A lysine projected from a helix at this site, with a tyrosine beside it and acidic loop residues nearby. The target was a lipocalin-like domain-containing protein from Bacteroidota, and the binder an antibody Fv. All structures and outcomes here were computed, and none was checked by experiment.

Target: MDVQNISGSYVYRSLLNSPYLGEDFYKLKFGEGLMTITQQENGDFTGDFDMGDNYLMTLEGTVYNDGTNTNFKMRAIGVDTTPTKGWIYDYQGIVVPDWPNGIDQILTVVGSVIRVVDHGISKAGVTATFYMVYRG

Starting Fv: VH: EVQLQQSGAELVKAGASVKLSCPASGLSFTFYSMHWVKQRPEQGLEWIGRIDIKYGDAKFDPKFQGKATITADTSSNTAYLQLSSLTSEDTAVYYCAREYENALLYWGQGTTLTVSS VL: DIQMTQSSSSFSVSLGDRVTITCKATEDISTRLAWYQQKPGSAPRLLISGASSLATGVPSRFSGSGSGKDYTLSITSLQTEDVATYYCQQGRGATDTFGGGTKLEIK

Numbering runs sequentially along each chain, and residues marked VH or VL are the antibody's.

The first mutant was VH F31Y+K54Y+E101H. F31 had packed against target M51, K54 had paired with target E32, and E101 had paired with target R115 while contacting I121 and S122. Predicted affinity fell sharply. No reliable pose emerged, plausibly because salt bridges were removed in both CDR-H2 and CDR-H3.

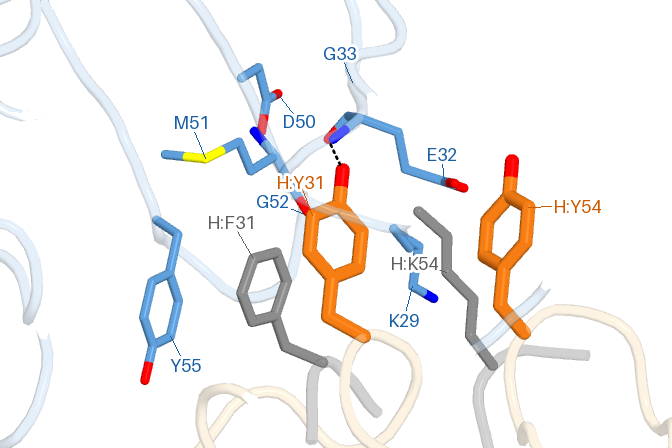
VH F31Y+K54Y near target E32 and M51, with old side chains gray, new ones orange and target residues blue. Only one of the repeated predictions is pictured each time, with dashes for its possible hydrogen bonds; the description keeps to bonds found in a majority of the models.

VH L27Y+S28Y came with VL D28H. L27 had grazed target Y55, S28 had hydrogen-bonded to target D53, and VL D28 to target Y20. Computed binding went far down. The model could not place the Fv with confidence; added bulk in CDR-H1 or the loss of those bonds may have been responsible.

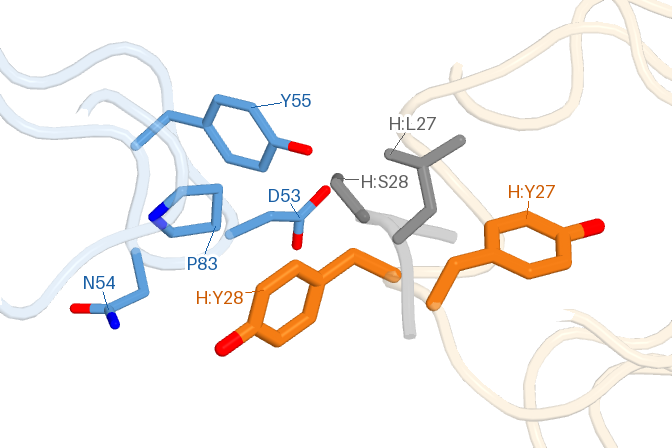
VH L27Y+S28Y beside target D53 and Y55.

VL G91V altered a CDR-L3 glycine that just reached target K27, the helix lysine. Predicted binding was essentially unchanged, so the parent stayed. The valine bonded to K27 through its backbone, which needs no particular side chain.

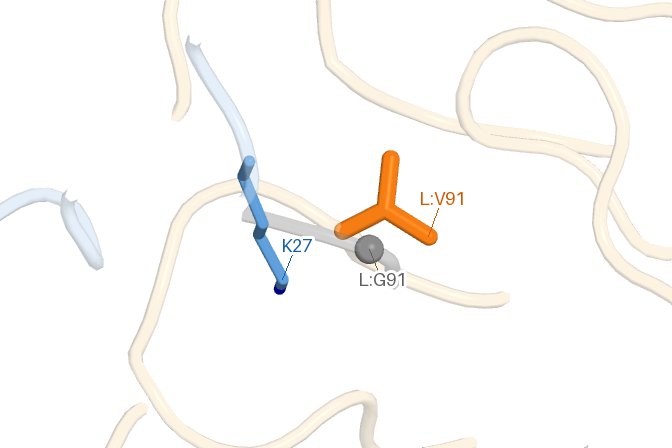
VL G91V next to target K27.

VH D52E lengthened a CDR-H2 aspartate that lay against target Y26 and formed a salt bridge with target K29. Predicted affinity rose, and this became the parent. Glutamate kept both contacts, while VH F29 and F31 gained backbone bonds to target D53 and K29, respectively. The benefit may have come from a reseated CDR-H1, despite looser VL contact with target Y20.

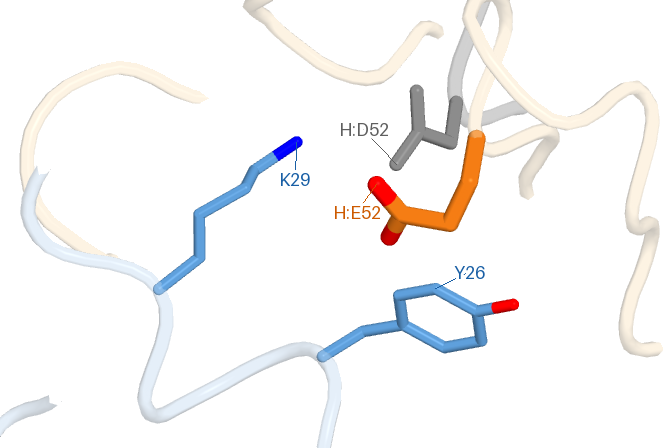
VH D52E with target Y26 and K29.

Next, VH S28E replaced the serine that bonded to target D53 and rested on target Y55. The mutant was inferior by the score. Its carboxylate sat close to that of D53, and repulsion probably explains why the neighboring VH F29 lost its backbone bond.

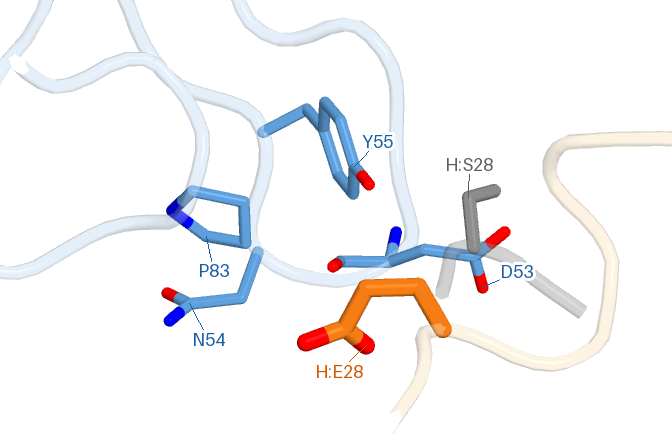
VH S28E facing target D53 and Y55.

VH F29I+Y100S was combined with VL R92Q. In the parent, F29 made that backbone bond, Y100 covered target I121, and R92 lay along target E23. Predicted binding was greatly reduced. With no trustworthy pose, the loss could not be assigned, although serine would offer I121 little nonpolar surface.

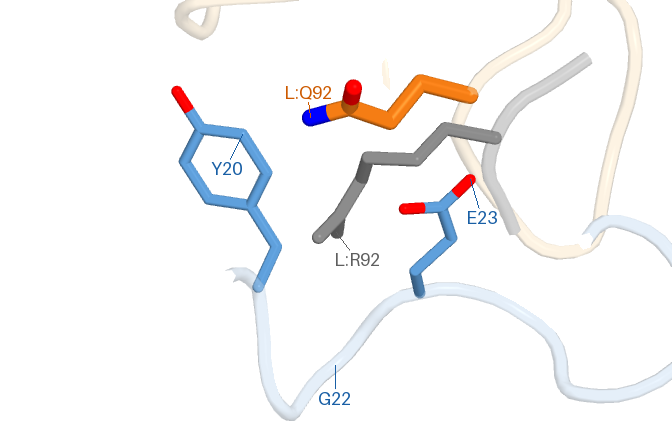
VL R92Q near target Y20 and E23.

VH F29R changed that phenylalanine alone, whose bond to target D53 used only the main chain. Computed binding went down steeply. Arginine retained the bond, but VH T30 lost one to D53 and VH F31 its bond to target K29. The ring probably supported the shape of CDR-H1.

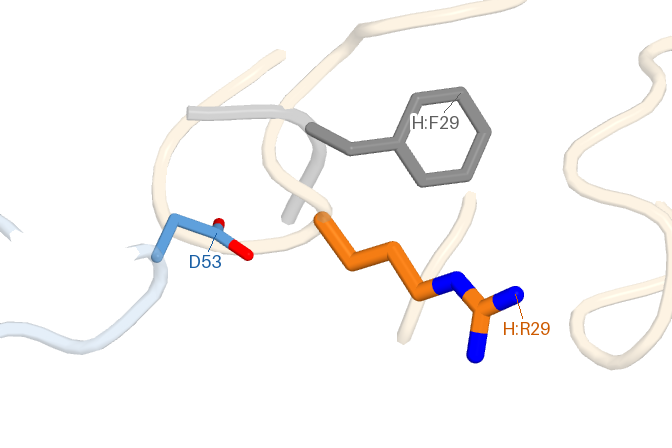
VH F29R beside target D53.

In VL D96Y, the mutation fell on a CDR-L3 aspartate paired with target K27. Predicted affinity fell. Tyrosine packed against the lysine and hydrogen-bonded to it, apparently a poor substitute for a complementary charge.

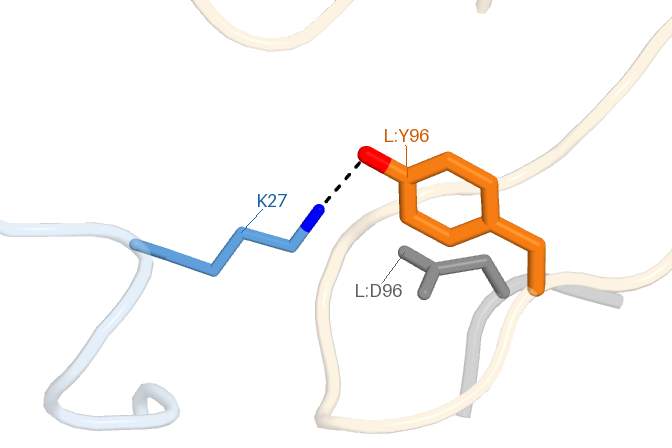
VL D96Y against target K27.

VH Y100I was then tried with VL S49A+S53T. Y100 had packed on target I121, which framework S49 only brushed, and S53 had lightly touched target K123. Predicted binding improved, and all were carried forward. Isoleucine kept the I121 contact, alanine remained marginal, and threonine packed against K123. VH N102 and VL S30 gained bonds to target K27 and Y20, while VH E52 lost its salt bridge. Branched side chains may have fitted this loop better, though no mutation was isolated.

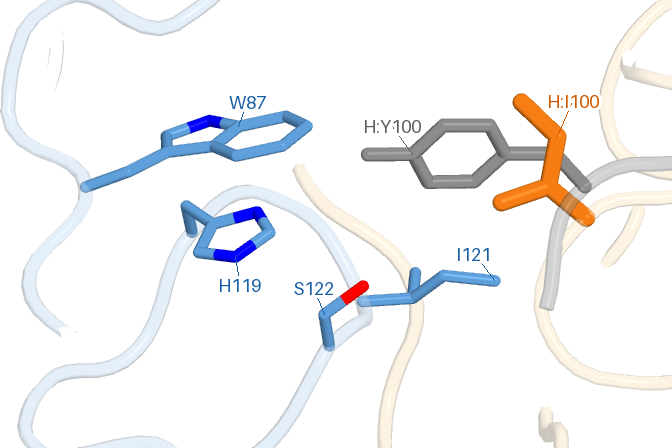
VH Y100I near target W87, I121 and S122.

VH S33D put an acid at a CDR-H1 position that had made no steady contact. Computed binding went up, giving a new parent. The aspartate hydrogen-bonded to target Y26, and VH E52 recovered its bridge to target K29, although VH R50 lost its own to target D24. A short acceptor seemed well suited to the tyrosine, whose neighbors included two lysines.

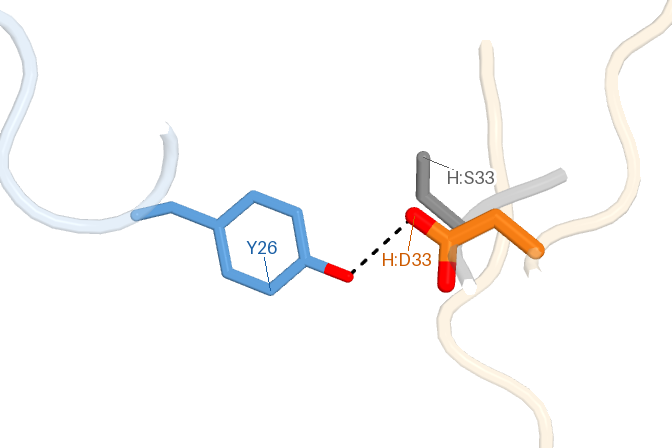
VH S33D beside target Y26.

The next mutant was VH F29V+Y32E+R50K. F29 now only skimmed target D53, Y32 bonded to and packed on target Y55, and R50 lay on target Y26, near the like charge of K27. It proved far inferior by the score. K50 paired with target D24, but the new glutamate found no steady partner, and VH D33 lost its bond to Y26. Removing aromatic rings from CDR-H1 probably outweighed the new salt bridges.

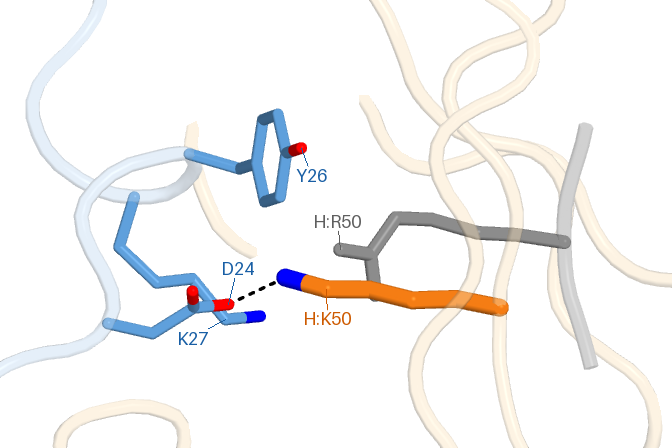
VH R50K among target D24, Y26 and K27.

VH F31W+Y32W+R50W introduced tryptophans where F31 had touched target M51 and Y55, Y32 the same tyrosine, and R50 target Y26. Predicted affinity fell a long way. The indoles kept those contacts, yet the bond from VH D33 to Y26 disappeared. Crowding was possible, but the contacts hardly accounted for so large a drop.

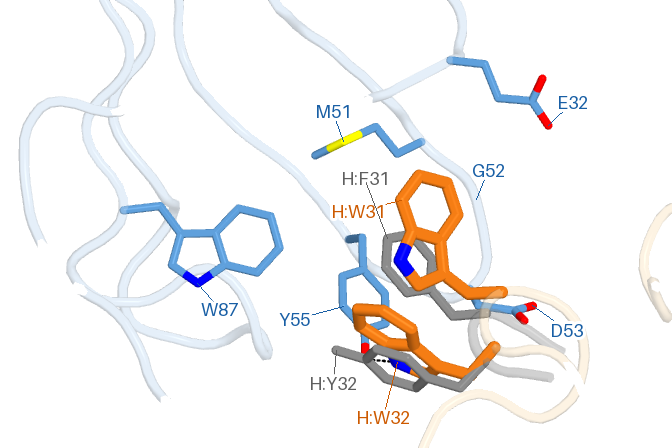
VH F31W+Y32W near target M51, Y55 and W87.

VH S28G+E52D was paired with VL A49S, the latter two restoring starting residues. S28 had contacted target D53 and Y55, E52 target Y26 and K29, and A49 the edge of target I121. This mutant was superior by the score and became the parent. Glycine bonded to Y55 through its backbone, D52 added a hydrogen bond to Y26 while holding K29, and S49 stayed peripheral. VH F29 and T30 gained backbone bonds to D53, and VH F31 reached target W87. Glycine may have let the loop settle closer, and the better length at VH 52 may have depended on its neighbors, but the effects were not separated.

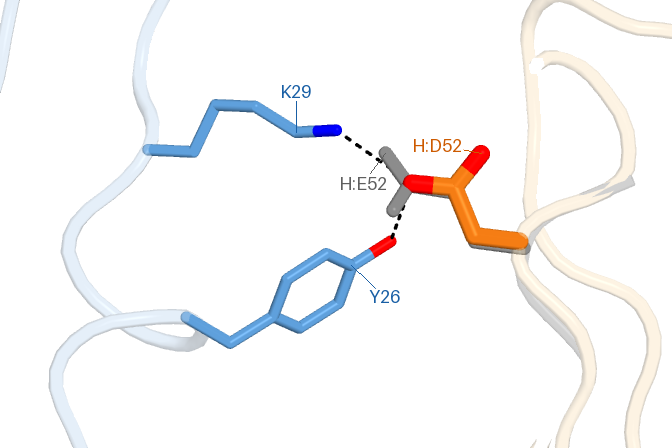
VH E52D with target Y26 and K29.

VH F29W+F31Y+Y32F exchanged the CDR-H1 aromatics. F29 had bonded to target D53, F31 had packed on target M51, Y55 and W87, and Y32 on target Y55. Predicted binding was much reduced. W29 kept its backbone bond and Y31 bonded to the M51 backbone, but Y31 missed W87, F32 scarcely met Y55, and VH D33 released target Y26. Aromatic character alone was apparently not enough.

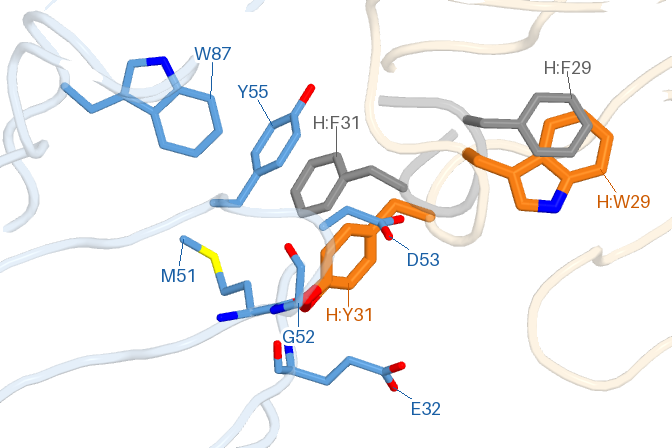
VH F29W+F31Y near target M51, D53, Y55 and W87.

VH R50H+N102Q came with VL R32L. R50 had rested on target Y26, N102 had grazed target K27, and R32 had paired with target E23. Computed binding went down. Histidine kept the Y26 contact and glutamine bonded to the K27 backbone, but leucine hardly reached E23. Losing that salt bridge was a plausible cause, though it was not tested alone.

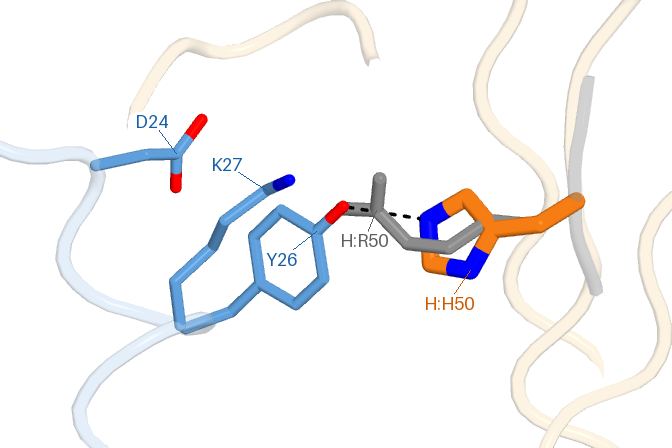
VH R50H near target D24, Y26 and K27.

The best design was therefore the parent from VH S28G+E52D with VL A49S. It differed from the start by VH S28G+S33D+Y100I and VL S53T, with a confidently modelled interface and far better predicted binding.

Final Fv: VH: EVQLQQSGAELVKAGASVKLSCPASGLGFTFYDMHWVKQRPEQGLEWIGRIDIKYGDAKFDPKFQGKATITADTSSNTAYLQLSSLTSEDTAVYYCAREIENALLYWGQGTTLTVSS VL: DIQMTQSSSSFSVSLGDRVTITCKATEDISTRLAWYQQKPGSAPRLLISGASTLATGVPSRFSGSGSGKDYTLSITSLQTEDVATYYCQQGRGATDTFGGGTKLEIK

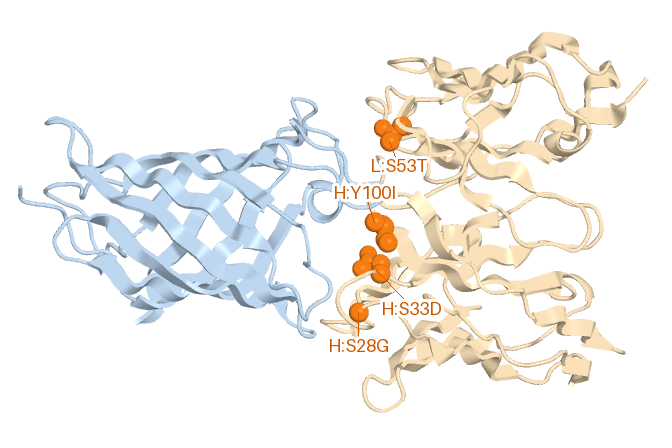
The final complex, with the target pale blue, the binder pale orange and side chains that differ from the start as orange spheres.

The predictions favored acids around the target's helix: aspartate at VH 33 for target Y26, an acid at VH 52 for K29, and aspartate at VL 96 for K27. The best design also kept charge pairs from VH K54, VH E101 and VL R32 to target E32, R115 and E23, respectively, though none was tested singly. Its nonpolar contacts included phenylalanine at VH 31 on target M51, Y55 and W87, tyrosine at VH 32 on Y55, and isoleucine at VH 100 on I121. Beside target D53, the predictions favored close backbone bonding, with a small residue at VH 28 and phenylalanine retained at VH 29. They disfavored an acid facing D53, a neutral ring in place of K27's acidic partner, and wholesale replacement of the CDR-H1 aromatics.